# Reshaping a minibinder for an ESAT-6-like protein

The starting design is an 86-residue minibinder whose two helices lie along the largely helical ESAT-6-like protein of *Mobilisporobacter senegalensis*.

Target: MASIKVTPEDLSIQGKSIVTMGEELATMMTTLETTINTVIGEWDGLAQDAFLETYNGMKDTLKKFPEIVNGIGSQVVSAADAFEKTDSELSGIFKQ

Starting binder: NKIDEFFELAIKIEKIIKRSEAIRKKILKKFRKEVSPDDPEGKEEIEELIKEVFGEEIKELEELVKEGKKYLKEVIKLLKEAAKNN

The two are predicted to dock like this:
């Protein structure tokens, strides 16, 4: 009868772990941007221009990655909170 | 060719981000549909939804993040190596 069981506490821990993953990705995006800015000043020529054009074209997409992961993690934490409150407060929350 | 390597890594990262976005949209759609106020006491339904979403979608997301970190580290390494050759 003992099977894997998901509890509100387990969900909250998992959701916070996912938020941490998103924060790590955001830090990596900062490191990438800093690295590019540092090394571009030492580059000359048309190849460097082509590289910058590619990076600038993908920059907005790259910034979405931490946002997507953080969003999922936050949703997981919110689901854990709703699950924990199911006994008495859930109907009040969903009526508002 | 460093530019070609950068471009290949960028494509891999873009695919990962698109798949991660698809996972987020799938989760949001499931939560909006399944926790609608049509059933005011759906505790068992919420529990089953949580198990379904977290058994598949979250596991896939964690793997995508791991891969994404790997490729991002490779891009950063590539850039630092390119700087040394200039």

The binder's first helix rests on target F51, M58, F65 and I72, among others. Its second follows a mostly nonpolar strip from target L11 through M21 and M28 to W43, with a salt bridge from binder K69 to target E24.

All complexes here are computer models, and the binding outcomes are predicted from them, not measured. Each candidate adds substitutions to the parent, the best design so far. Substituted residues always belong to the binder, and the residues they contact to the target.

## I50S+F54Y+A82M

In the second helix, I50 rests on target L11 and F83, F54 on L11, and A82 on W43. I50S+F54Y+A82M renders the binder neither more nor less potent in the prediction, so the parent stays. S50 and Y54 only graze the target, while M82 keeps W43. The looser packing has no evident net cost.

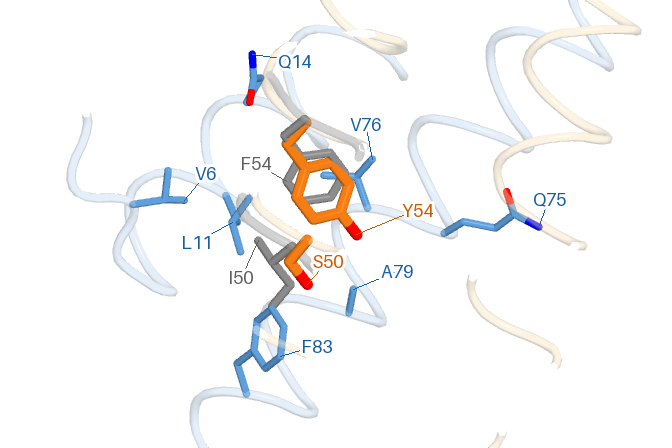
F54Y and I50S near target L11, Q14 and F83, with old side chains gray, new ones orange and target residues blue. Throughout, dashed lines are the polar contacts of just the one model drawn; the text counts only contacts that most of the models share.

## V35F+I58Y

V35, in the loop, has no stable contact, while I58 meets target Q14 and I18. Predicted consequence of V35F+I58Y: preserved binding, and the parent stands. F35 reaches target A82, and Y58 trades Q14 for M21. Added contact need not mean a better fit.

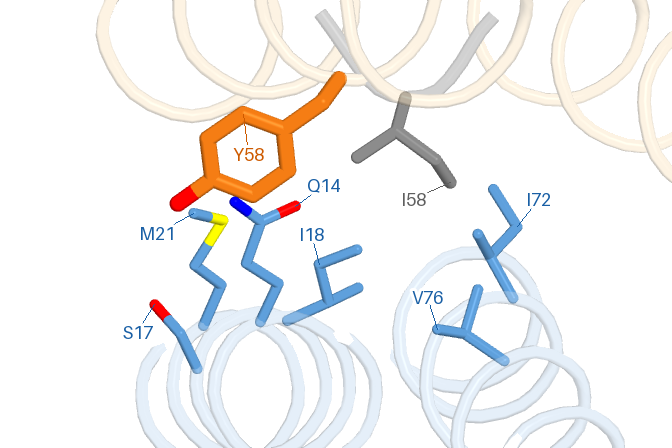
I58Y beside target Q14, I18 and M21.

## F54W+A82M

F54 lies on target L11, and A82 on W43. F54W+A82M, compared with the parent, is predicted to preserve affinity and is not kept. W54 spreads across V6, L11 and Q14, and M82 stays on W43. The larger ring apparently fits but offers little.

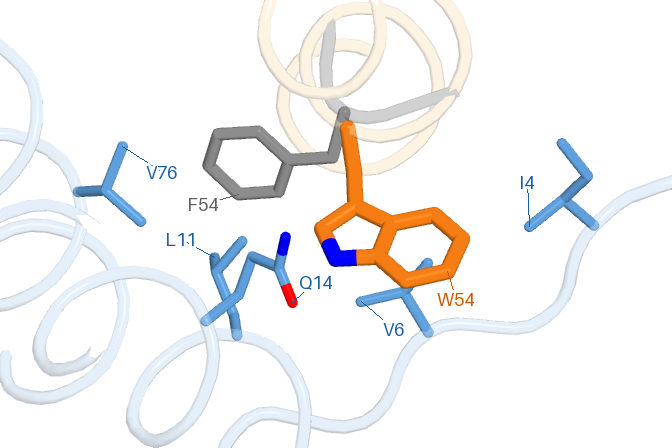
F54W among target V6, L11 and Q14.

## I17V+E62K+A82M

I17 touches target T61, L62 and F65, E62 touches M21, and A82 touches W43. I17V+E62K+A82M renders the binder more potent in the model and becomes the parent.

V17 exchanges L62 for K64, K62 adds a hydrogen bond to Q14, and M82 reaches V39 as well as W43. Binder F6 and F7 also gain nonpolar partners. Methionine brought no gain in earlier combinations, so the other substitutions may matter, but none is isolated.

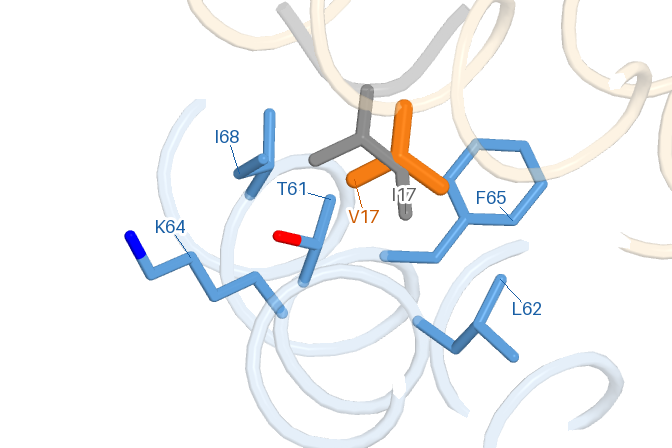
I17V beside target T61, L62, K64 and F65.

## F6Y+K69Y

F6 now nestles against target I36, F51 and Y55, while K69 pairs with E24 and lies on M28. Expected consequence of F6Y+K69Y: weakened binding, so both are dropped. Y69 hydrogen-bonds to E24 and the M21 backbone but cannot form the salt bridge. Y6 loses I36 and Y55, perhaps because its hydroxyl suits that nonpolar patch poorly.

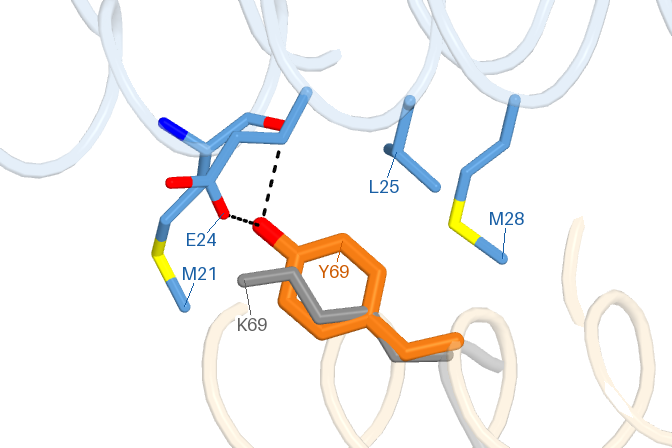
K69Y with target M21, E24, L25 and M28.

## F6L+I76L

F6 contacts target I36, F51 and Y55, and I76 contacts T31 and L32. F6L+I76L is predicted to reduce affinity relative to the parent, which remains. L76 adds T35, but L6 retains only F51, and binder F7 loses F51 and Y55. Thinner packing in this aromatic cluster is the likely cost.

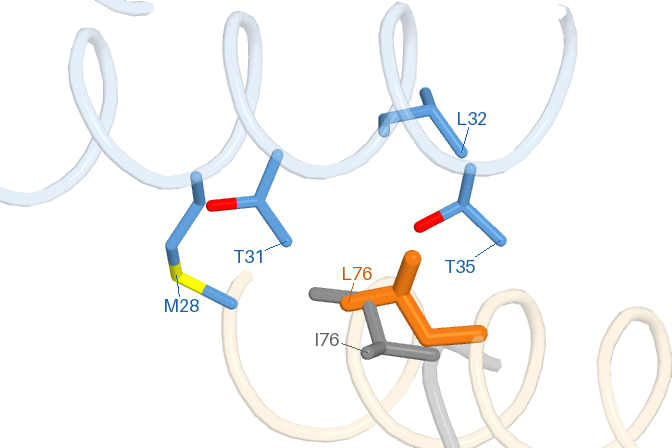
I76L near target T31, L32 and T35.

## I27L+I58R+K69W

I27 sits on target I72, I58 on I18, and K69 on E24 and M28. I27L+I58R+K69W renders the binder far less potent in the prediction and is discarded. L27 just brushes I72, R58 leaves I18, and W69 lies on L25 and M28 without a salt bridge. Losing the ion pair while placing a charge beside nonpolar I18 may explain the large drop.

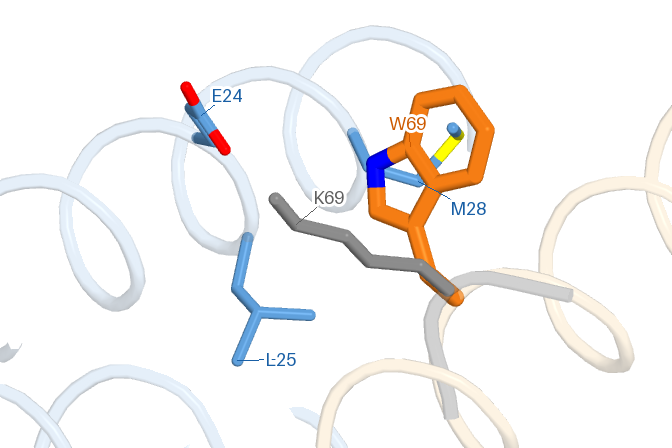
W69 in place of K69, near target E24, L25 and M28.

## R24Y+K43T

R24 lies along target I68, G71 and I72, while K43 touches F83 and T86 and pairs with D87. Modelled consequence of R24Y+K43T: preserved binding, with the parent unchanged. Y24 covers the same residues as arginine, and the short T43 gives up the salt bridge, which therefore seems dispensable.

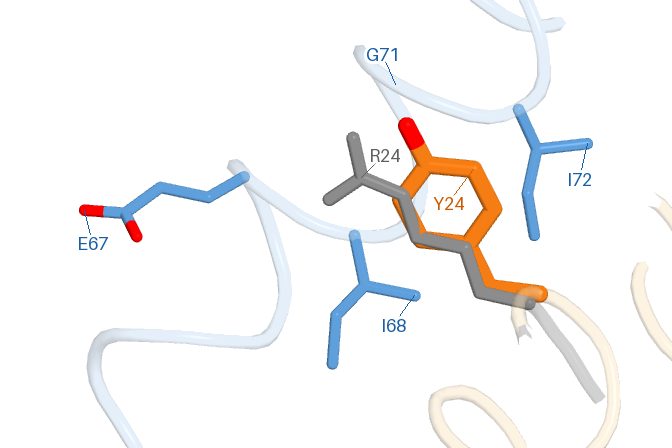
R24Y against target I68, G71 and I72.

## I16V+L61F

I16 contacts target F65, and L61 contacts I72. Against the parent, I16V+L61F is predicted to reduce affinity and is set aside. V16 keeps F65, and F61 adds I68 and V69, yet binder F6 and F7 lose contacts farther along. The bulky ring may disturb how the helices seat.

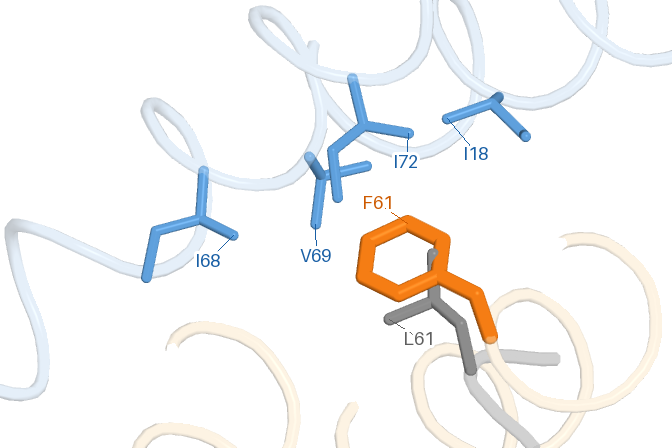
L61F among target I68, V69 and I72.

## F7Y+I27L+K69F

F7 spans target F51, T54, Y55 and M58, I27 meets I72, and K69 pairs with E24. F7Y+I27L+K69F leaves predicted potency about the same, and the parent stays.

The binder shifts on the target. Y7 and L27 make only glancing contact, and F69 lies across E24, L25 and M28. Binder F31 gains target V76 and F83, possibly offsetting the lost salt bridge and ring packing.

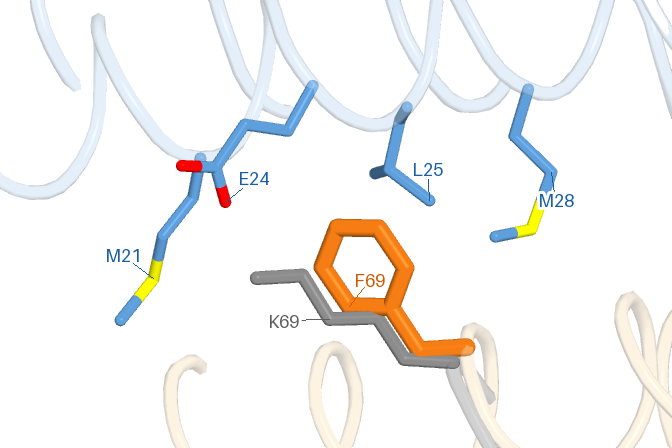
K69F beside target E24, L25 and M28.

## I27L+F54L

I27 rests on target I72, and F54 on L11, Q14 and V76. Predicted consequence of I27L+F54L: strengthened binding, making this the new parent.

L27 skims I72, Q75 and V76, while L54 keeps L11 and Q14. The gains lie elsewhere: binder F31 settles onto target V76 and F83, and binder I46 onto T86. The smaller leucine at 54 may leave room for closer seating, although F31 made the same gains in the previous candidate, which shares I27L.

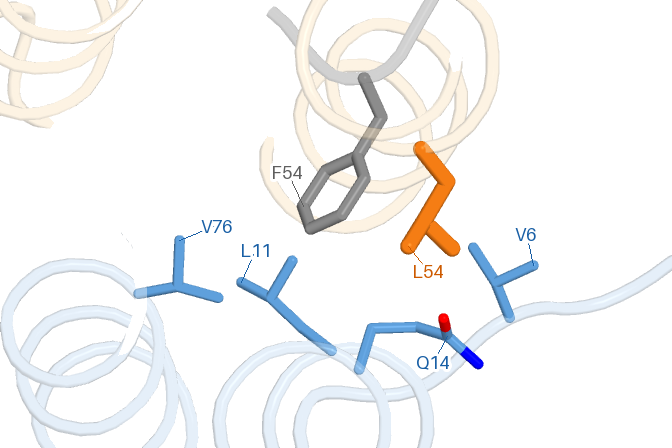
F54L near target L11, Q14 and V76.

## E21D+L54Y

E21 grazes target I68, and L54 contacts L11 and Q14. E21D+L54Y is expected to reduce affinity relative to the new parent and is not adopted. D21 meets I68, while Y54 moves to V76 and A79. Binder F31 loses Q75 and V76, suggesting that the rings compete for one surface.

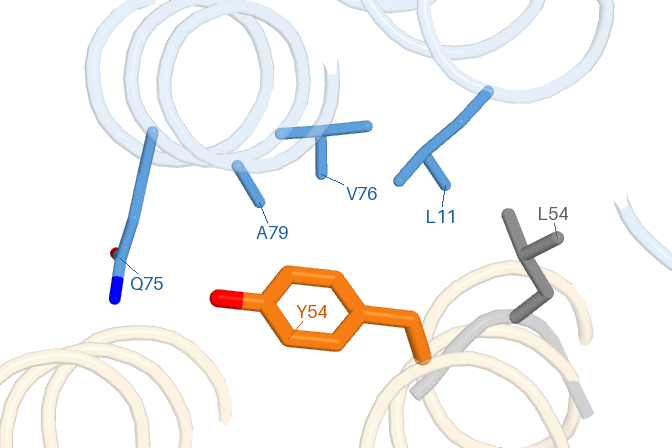
L54Y near target L11, V76 and A79, with the old binder laid onto the new pose.

## E14I+L28E+I46Q

E14 touches target T61, L28 brushes Q75, and I46 rests on F83 and T86. E14I+L28E+I46Q makes the binder neither more nor less potent in the model, so the parent holds. I14 adds M58 and L62, E28 remains peripheral, and Q46 loses T86. Gains and losses may cancel.

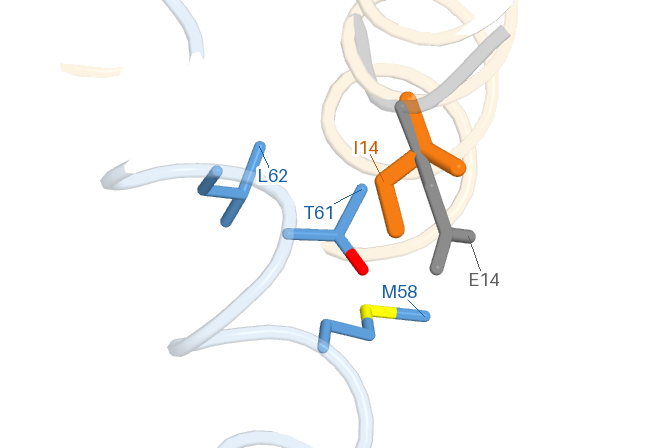
E14I against target M58, T61 and L62.

## I50S+L54Y

I50 is now surrounded by target V6, T7, P8, L11 and F83, with L54 on L11 and Q14. Computed consequence of I50S+L54Y: weakened binding, and neither is kept. S50 holds only V6, and Y54 scarcely reaches its partners. The starting design tolerated these residues alongside A82M, but this parent probably has more packing to lose.

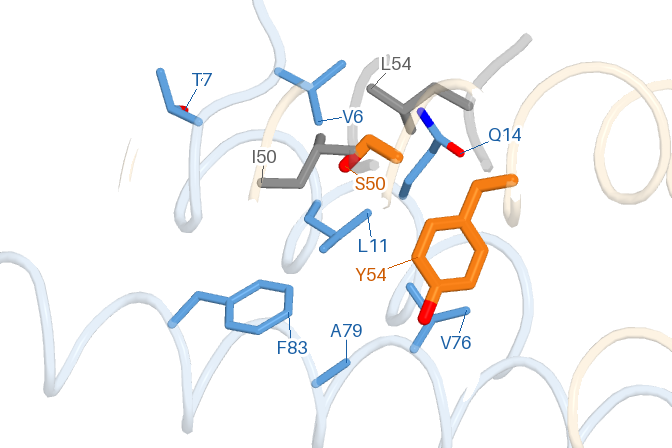
I50S and L54Y near target V6, L11, Q14 and F83.

## F6A+I58W+K69V

F6 contacts target I36, F51 and Y55, I58 contacts I18 and V76, and K69 pairs with E24. F6A+I58W+K69V is predicted to reduce affinity, leaving the parent in place. W58 packs broadly and hydrogen-bonds to Q14, but A6 keeps only F51 and V69 has no charge to offer E24. Those losses plausibly outweigh the tryptophan's gains.

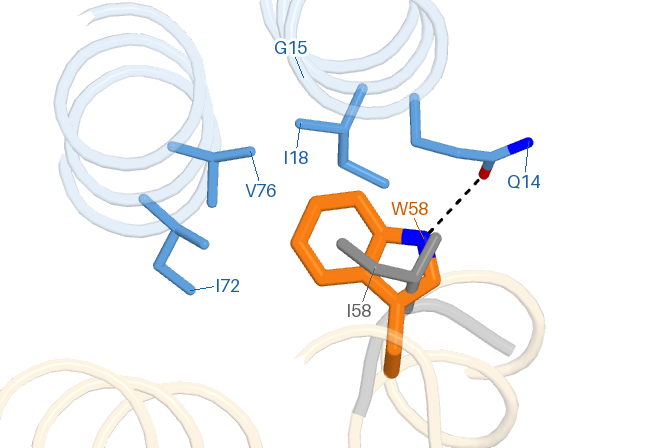
I58W among target Q14, G15, I18, I72 and V76.

## F31N+L49F

F31 covers target L11, Q75, V76, A79 and F83, and L49 touches F83. F31N+L49F renders the binder less potent in the prediction and is dropped. N31 meets only F94, and F49 finds no lasting partner. A small polar amide probably cannot replace a ring on this largely nonpolar patch.

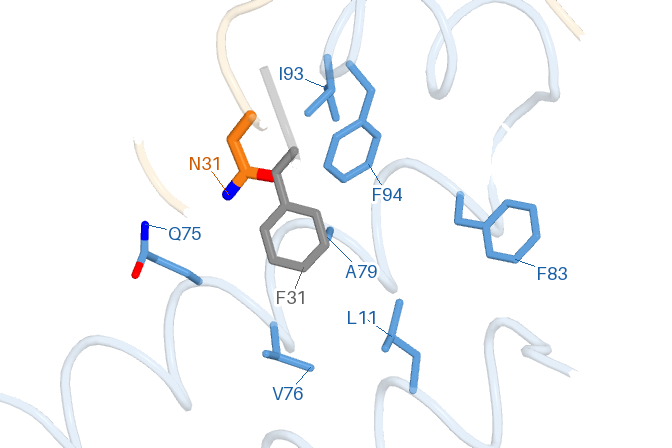
F31N with target L11, V76, A79, F83 and F94.

## E47L+I50T+G55K

E47 lies against target K5, I50 spans V6, T7, P8, L11 and F83, and G55 has no regular contact. Expected consequence of E47L+I50T+G55K: weakened binding, so the parent remains. L47 moves to F83 and T86, which binder I46 loses, and K55 reaches V6. T50 retains only F83, suggesting again that a small polar residue underfills this parent's site.

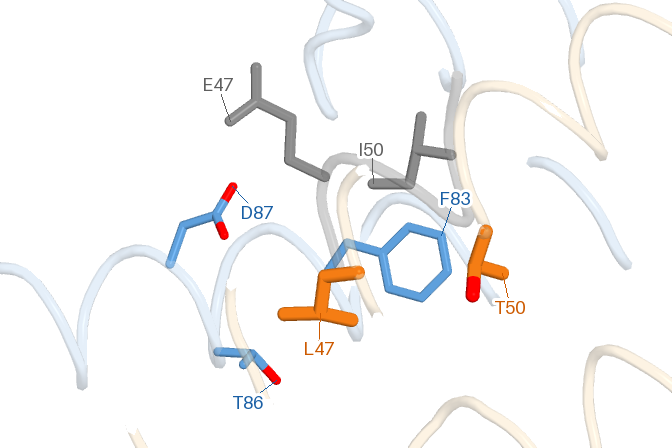
I50T and E47L near target F83, T86 and D87, with the old binder laid onto the new pose.

## I11T+I50V+K80I

I11 and K80 lightly touch target M58 and T35 respectively, while I50 fills its site around L11. I11T+I50V+K80I is predicted to preserve the parent's affinity and is not carried forward. T11 and I80 stay marginal, and V50 keeps V6, L11 and F83. Valine resembles threonine in shape, so its nonpolar character may be what counts.

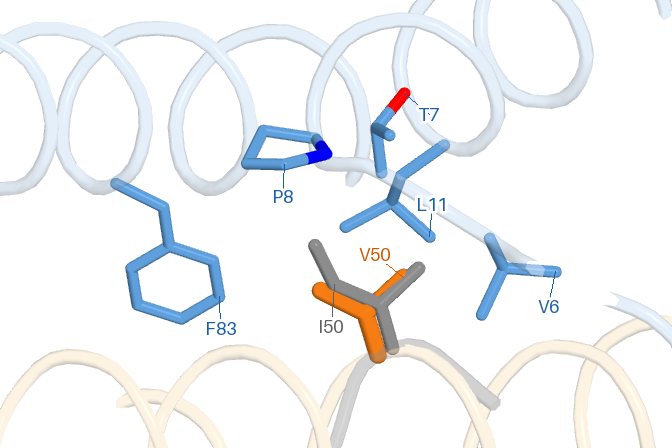
I50V among target V6, L11 and F83.

## The final design

The best design carries I17V+I27L+F54L+E62K+A82M. It has a confidently modelled interface and is predicted to bind far better than the start.

Final binder: NKIDEFFELAIKIEKIVKRSEAIRKKLLKKFRKEVSPDDPEGKEEIEELIKEVLGEEIKELKELVKEGKKYLKEVIKLLKEMAKNN

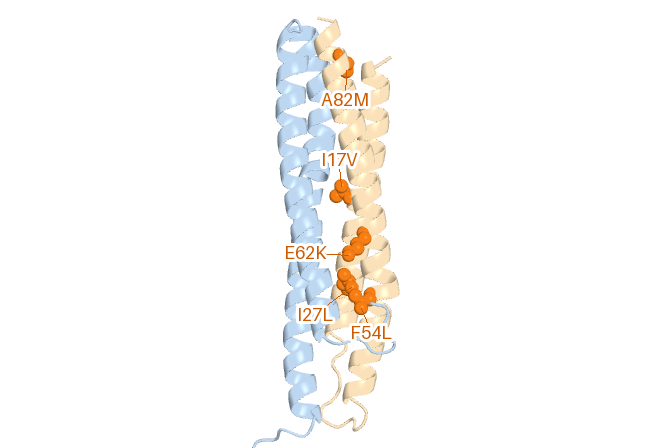
The final complex, with the target pale blue, the binder pale orange and side chains that differ from the start as orange spheres.

## What this target wants

The predictions favor continuous nonpolar packing along both helices, though every substitution was tested in combination. At one end, they favor phenylalanine at binder 6, alongside F7, against target F51 and Y55. At the other, they favor F31 over target V76 and F83, isoleucine or valine at binder 50, and compact leucine at 54, paired with L27.

Between these anchors, aliphatic binder residues 17, 58, 61, 65, 72, 76 and 79 line the interface, and M82 covers target V39 and W43. Binder K62 and K69 supply polar partners for target Q14 and E24. Replacing K69 is tolerated only when the pose shifts.

The predictions argue against shrinking F6 or adding a hydroxyl to it, and against arginine at 58 or a ring at 61. Once the binder seats closely, they also disfavor small polar residues at 31 or 50 and tyrosine at 54. Bulk that adds local contacts brings no predicted gain when packing elsewhere loosens.